User: The target is an SRPBCC family protein from Corallococcus. How can an antibody cover a site that mixes hydrophobic and charged side chains without leaving buried charges unpaired?

Target: MAEAYASQLIQAPADVVWDRVGGFDSLPRWHPGVVSSERVTRPDSGLLRRLTTRDGEVYLEARLAYDSNARSYAYEMVEGPLPVRDYVAKLRVTPVTATGQTFVEWHATFRLAPGHEGEAAALSQWIREEFFARGLRGLAHTFLPPPPRVPAPELEWRR

Starting Fv: VH: QVQLVQSGAEVKKPGASVKVSCKASGYNKFNNVIHWVRQAPGQGLEWMGYISINQGITKYAQNFQDRVTMTRDTSISTAYMELSRLRSDDTAVYYCARPEGPKFDEEKSYWGQGTTVTVSS VL: DIVMSQSPSSLSASVGDRVTITCKSSQSLYSETEQLYTLAWYQQKPGKSPKLLIYWADILESGVPDRFSGSGSGTDFTLTISSLQPEDFATYYCQQMDPSRTFGQGTKLEIK

A model of the two together, with the target as the first chain:
């Protein structure tokens, strides 16, 4: 059983952070590697999300659990480009009561697909760094003021 | 280091098809998407589409959607682009590429050497 | 597909000149999560593959001289060369960096 873990301290209250990340279709709004997320609902499997990454790859993930009081959700990978099986992940948002900041954790456990067993360390590092840590750094960045736009009078109001 | 090596030049007649290969090596095997771009003589770069080697998922540019087919062979990390019903204005250099994007494991913008396809009667 | 439009299509200039090339996209290229614009600039010399100069609209690729700069917002973007050098005569392309990766039609920069 392999695993990947990342955490990030966020300069915002936990309820505000949860409002940003708690929606299962929220990743494109905060994760820099995700361009779109489409909600898919199936009668007997609940809520799924279809993620398209910036590199054009697709992940289909099913939500396993959701707890708004604990500010956490869990999900599994149904389809994707990674050589995994039994992939389960959890995202959790916890207040740091001493500072008013928020601690966000992202954790997955998985097995390697047959024929890929020797890739556990490399895949764990890739998931941790490219998906979890990168995503959480992007999340933290969304709570900073946006950079000044380069002004041309015509350009600014076109947004 | 990522390296993209393409098949050699091709000469075709109008109405034929051409299939260009692109072998990727030194890549991060967990993320392997290949784009195809062509350039006619004296013209600009024209994006044709992409294929995920791992998933086989494709997206084609609208101008090529009815004539292009992209496939792959995961066992040799090779992408293929096939263009059918060739016309003289399909004469171009065809590139495979991994365009720039956010990086994790030293991935950068990488281009194959190009494959010249000449369509003449 | 996002349409990318460049101007001018060609430009004649002398060594030492300041040159400006513009690019317009058919829709906004702003990334909320990066707080950046998903726009790249490429340089291509005859017989060579394109070379990345700038990504995220204004970030120089490693090894690119600082006389190159990018700017812009929304749908309108600019590549500037502050003091043209002999090796800068080439064709320049903008490209949107979303999975579709479409290019502008190019701007050919020629020596006067």

Expert: It has to match the chemistry patch by patch. All structures and binding effects here are computed, not measured. H: and L: mark the antibody's heavy and light chains, target residues have no prefix, and each chain is numbered sequentially.

User: What do H:Y50L, L:E32D and L:E34R do?

Expert: They are expected to hurt. They remove a CDR-H2 ring, shorten one CDR-L1 acid and reverse another's charge. Neither this design nor the start docks reliably, so contacts offer no explanation.

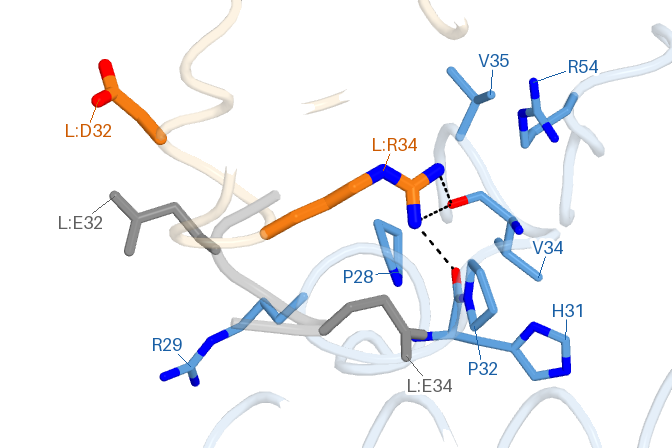
L:E34R and L:E32D overlaid near R29 and P32, with old side chains gray, new ones orange and target residues blue. In every panel, a dashed line is a polar contact in that particular model; the text goes by what most predictions agree on, which may be fewer bonds.

User: And H:V33I, H:Y50F and H:I57M?

Expert: Binding is predicted to weaken. These conservative CDR-H1 and CDR-H2 changes leave the pose unresolved.

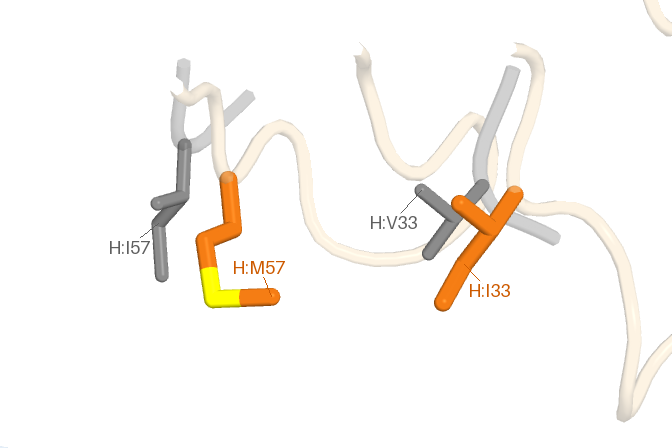
H:V33I and H:I57M overlaid, with no target residue near enough to draw.

User: What about H:F30V, H:Q55W and L:T38Y?

Expert: This set is expected to hurt too. CDR-H1 loses a ring while CDR-H2 and CDR-L1 each gain one, and placement stays uncertain.

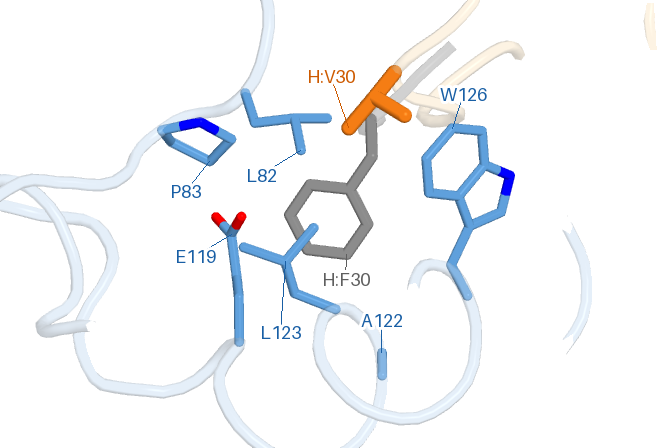
H:F30V beside P83, L123 and W126.

User: How do H:F30R, H:V33T and L:Y37D fare?

Expert: They are predicted to weaken binding. All three add polarity without settling the pose, so the start remains the current lead.

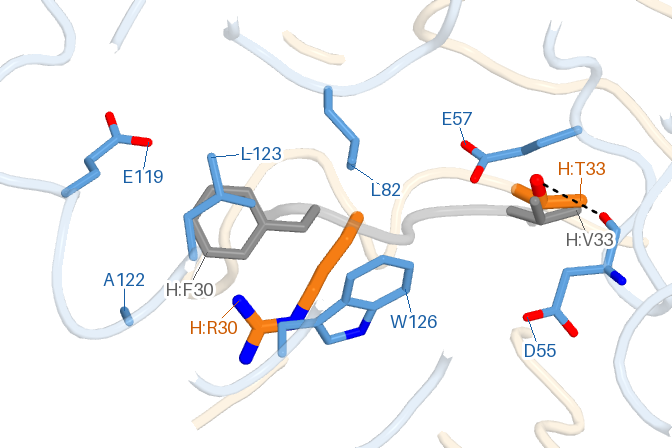
H:F30R and H:V33T with D55, E57 and W126.

User: What of H:N28F with H:N31S?

Expert: The pair is expected to help greatly and carries forward. A defined pose appears, in which H:S31 of CDR-H1 hydrogen-bonds to D55 and E57 and rests against W126, while H:F28 has no consistent partner. A small hydroxyl plausibly suits those acids, though neither change is tested alone.

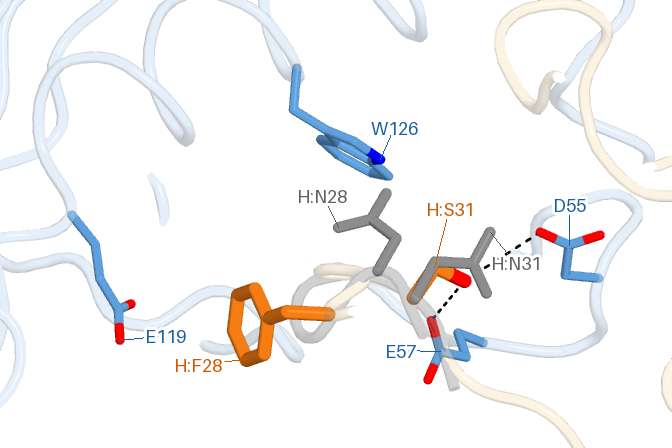
H:N31S and H:N28F with D55, E57 and W126.

User: Then H:P102S, H:K103G and L:E34A?

Expert: They are predicted to weaken binding. In CDR-H3, serine gives up the proline's packing against E130, which glycine, like the lysine, only grazes. Alanine loses L:E34's contact with P32 and salt bridge to R134. Lost packing or a floppier loop could be responsible.

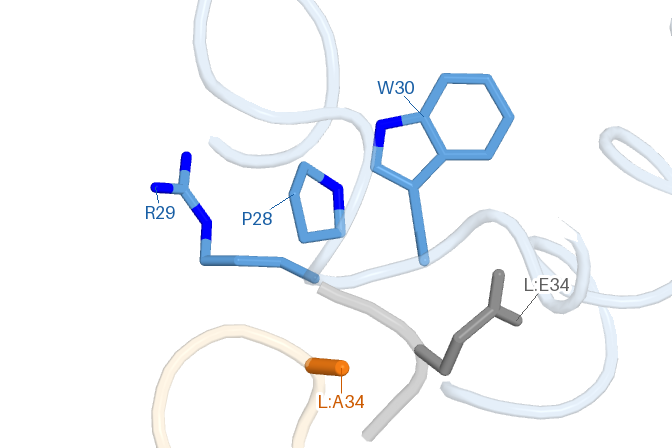
L:E34A overlaid near P28, R29 and W30.

User: And H:P102T with L:E34A?

Expert: That is expected to hurt. Threonine gains a hydrogen bond to E130, but the R134 salt bridge goes, as do CDR-H2 contacts with E57 and P81. The losses may outweigh the gain.

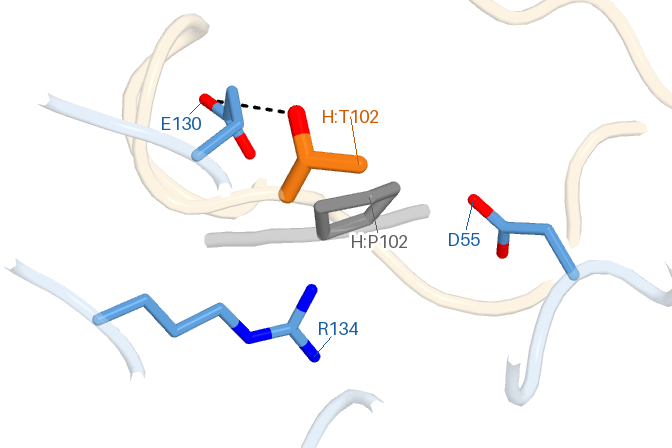
H:P102T with D55, E130 and R134.

User: What happens with H:F30I, L:T33L and L:E34Y?

Expert: Predicted binding weakens sharply, and the pose becomes unreliable. In the current lead, H:F30 nestles among P83, A122, L123 and W126, while L:T33 lies against W30, H31 and P32. Losing the ring or crowding CDR-L1 might each disrupt the fit.

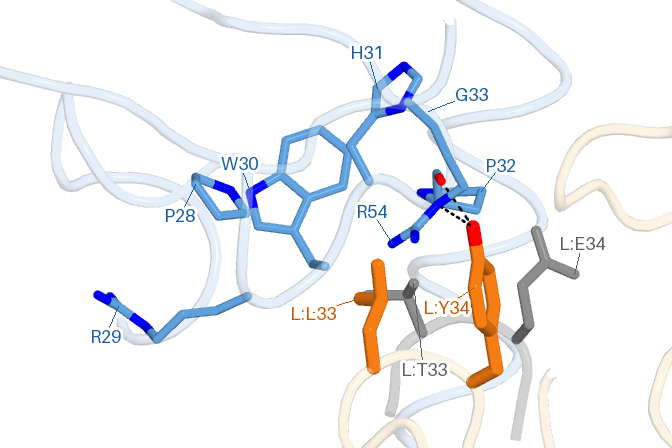
L:T33L and L:E34Y beside W30, H31 and P32.

User: How about H:F28N, L:T33A and L:E34A?

Expert: Together they are predicted to strengthen binding greatly, and this design becomes the current lead. The restored H:N28 touches and hydrogen-bonds to W126. L:A33 keeps the threonine's contacts, and H:F104 gains P32 and H141. L:A34 gives up the R134 salt bridge, which therefore seems dispensable here, although this alanine also appears in weaker designs.

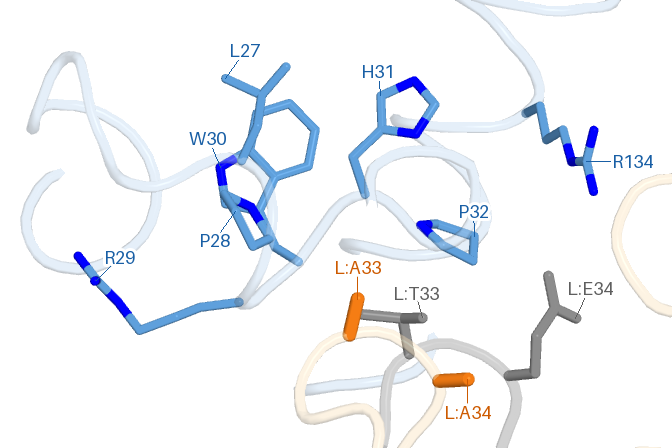
L:T33A and L:E34A with W30, H31, P32 and R134.

User: What do H:Y50L, L:W56D and L:D98Y do?

Expert: They are expected to hurt. Leucine loses the tyrosine's contact with G56. R54 gains a salt bridge from L:D56 in CDR-L2, but loses both the tryptophan and its bridge to L:D98 in CDR-L3. This arginine may prefer a ring and an acid together.

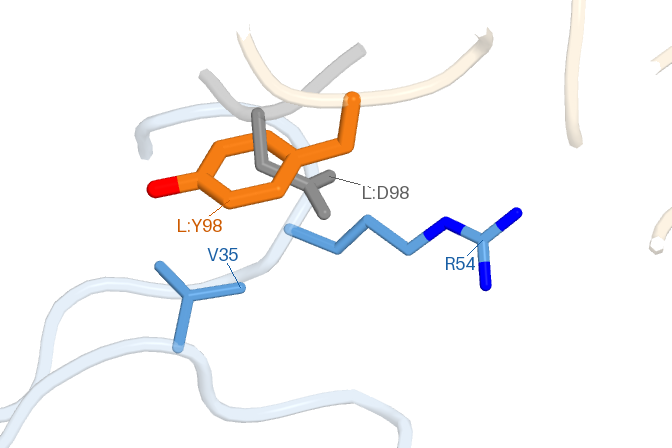
L:D98Y with V35 and R54.

User: And H:F30T with L:W56E?

Expert: A large drop in binding is predicted, with no dependable pose. Polar side chains replace the rings that meet the W126 patch and R54, probably sacrificing buried surface.

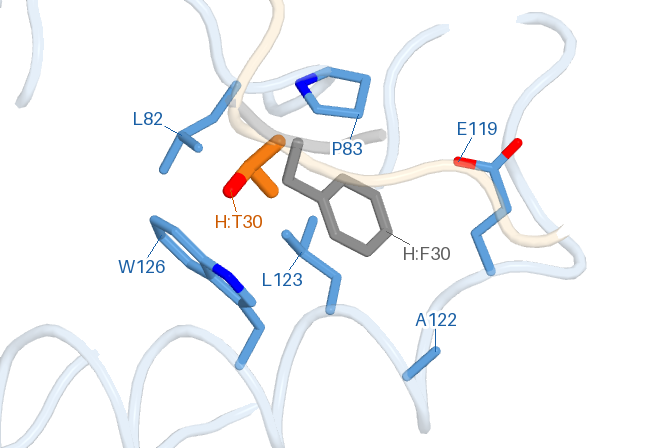
H:F30T near P83, A122, L123 and W126.

User: What about H:P99F alone?

Expert: It is expected to help and is kept. The CDR-H3 proline makes no lasting contact, and phenylalanine merely brushes D55. Meanwhile H:E100 approaches the like-charged D55 and H:F104 loses H141, so the contacts do not explain the gain.

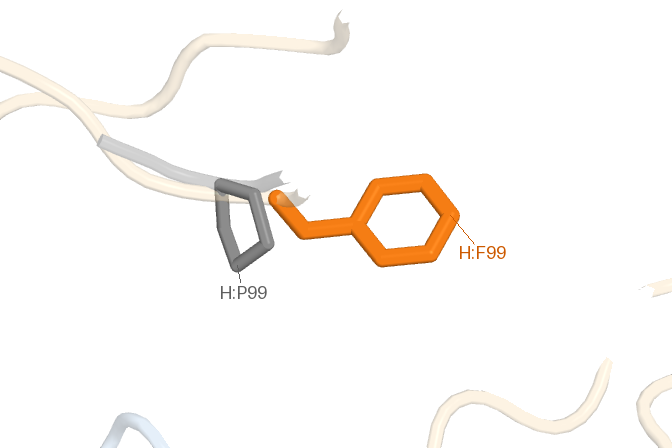
H:P99F, with no target residue within drawing range.

User: How do H:P102T, H:D105L and L:L36F fare?

Expert: They are predicted to strengthen binding, and all join the current lead. Threonine hydrogen-bonds to E130, which proline only grazes. Leucine trades faint contacts with R134 and W157 for one with P32, and L:F36 lies against R149, where its predecessor only skims R158. The CDR-H3 backbone gains hydrogen bonds to D55 and E130, and H:E100 no longer crowds D55. The loop may sit better, but H:P102T also occurs in a weaker design, so the credit stays with the set.

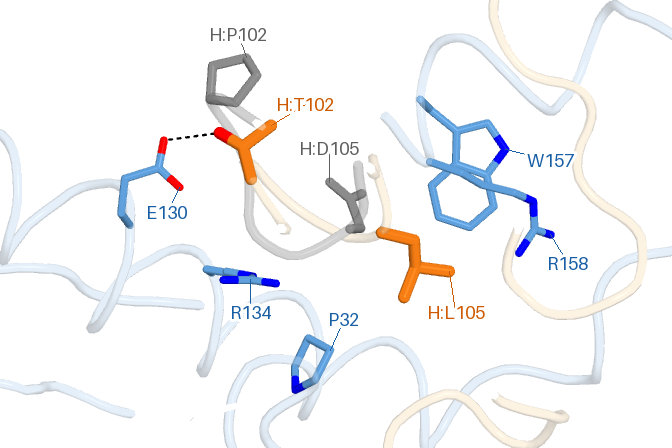
H:D105L and H:P102T with P32, E130 and R134.

User: What of H:V33L, L:L60Q and L:P99W?

Expert: These are expected to hurt badly. L:P99 in CDR-L3 fits against V35, R54 and G56, whereas tryptophan keeps only V35. H:L33 loses the valine's contact with E57, and H:Y50 loses G56. Neither L:L60 nor L:Q60 steadily engages the target. Extra bulk around G56 is a plausible cause.

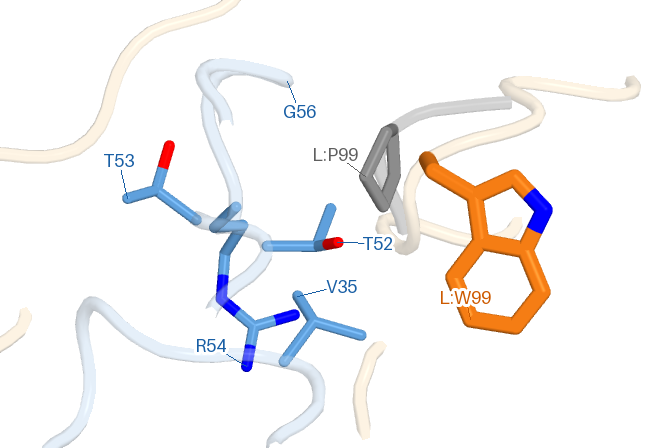
L:P99W with V35, R54 and G56.

User: And H:V33T with L:A34V?

Expert: Predicted binding is about unchanged, so the current lead stays. Threonine hydrogen-bonds to the D55 backbone but gives up G56 and E57, and L:V34 meets P32 where alanine grazes H141. The pose shifts, with gains and losses apparently balancing.

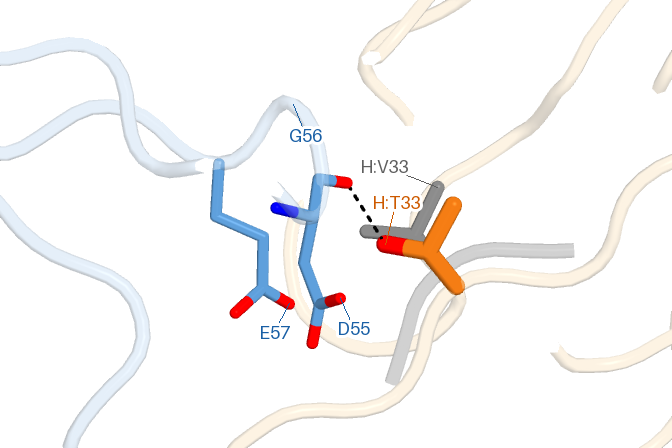
H:V33T beside D55, G56 and E57.

User: What about H:F30Y, H:N32D and L:D98E?

Expert: They are expected to make little difference and are not kept. Tyrosine preserves the ring's contacts, adding L82 and a hydrogen bond to E119. H:D32 keeps the backbone bond to E57, and L:E98 still pairs with R54. Lost contacts from H:V33 to G56 and H:G101 to D55 may offset the additions.

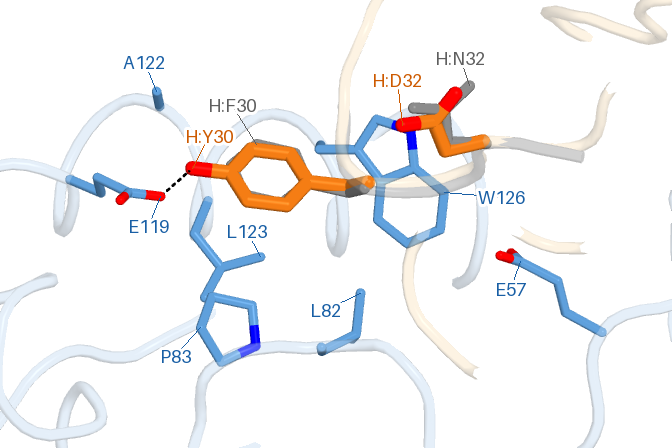
H:F30Y and H:N32D with E57, L82, E119 and W126.

User: Which design is best overall?

Expert: The current lead, predicted to bind far more strongly than the start. It carries H:N31S, H:P99F, H:P102T, H:D105L, L:T33A, L:E34A and L:L36F.

Its sequence: VH: QVQLVQSGAEVKKPGASVKVSCKASGYNKFSNVIHWVRQAPGQGLEWMGYISINQGITKYAQNFQDRVTMTRDTSISTAYMELSRLRSDDTAVYYCARFEGTKFLEEKSYWGQGTTVTVSS VL: DIVMSQSPSSLSASVGDRVTITCKSSQSLYSEAAQFYTLAWYQQKPGKSPKLLIYWADILESGVPDRFSGSGSGTDFTLTISSLQPEDFATYYCQQMDPSRTFGQGTKLEIK

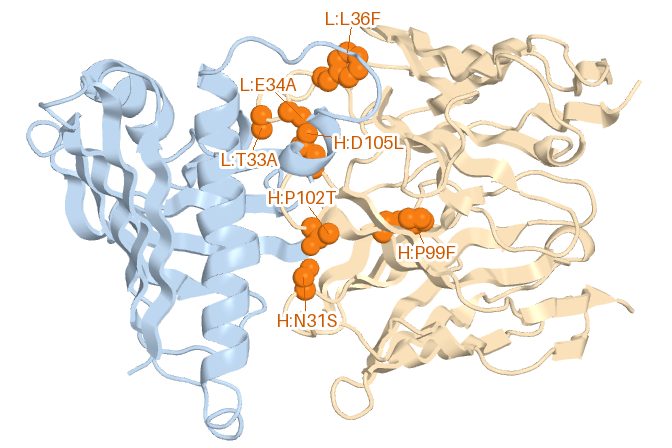
The whole complex, with the target pale blue, the binder pale orange and side chains that differ from the start as orange spheres.

User: So what does this target want?

Expert: The predictions favor an aromatic ring at H:30 for the hydrophobic patch of P83, A122, L123 and W126, with asparagine nearby at H:28. The acids D55, E57 and E130 take hydrogen bonds from backbone groups and small hydroxyl side chains at H:31, H:52 and H:102. Two arginines each meet a ring and an acid: R54 has L:W56 and L:D98, while R149 has L:F36 and L:D58. Compact residues suit H:33, L:33 and L:99, close against the target's surface, and H:F104 covers P32, R137, G138 and H141.

Phenylalanine is also favored at H:99, the only change tested alone; the other preferences are inferred from grouped changes and modelled contacts. On that evidence, avoid removing the rings at H:30 and L:56 or crowding the R54 to G56 turn with larger side chains.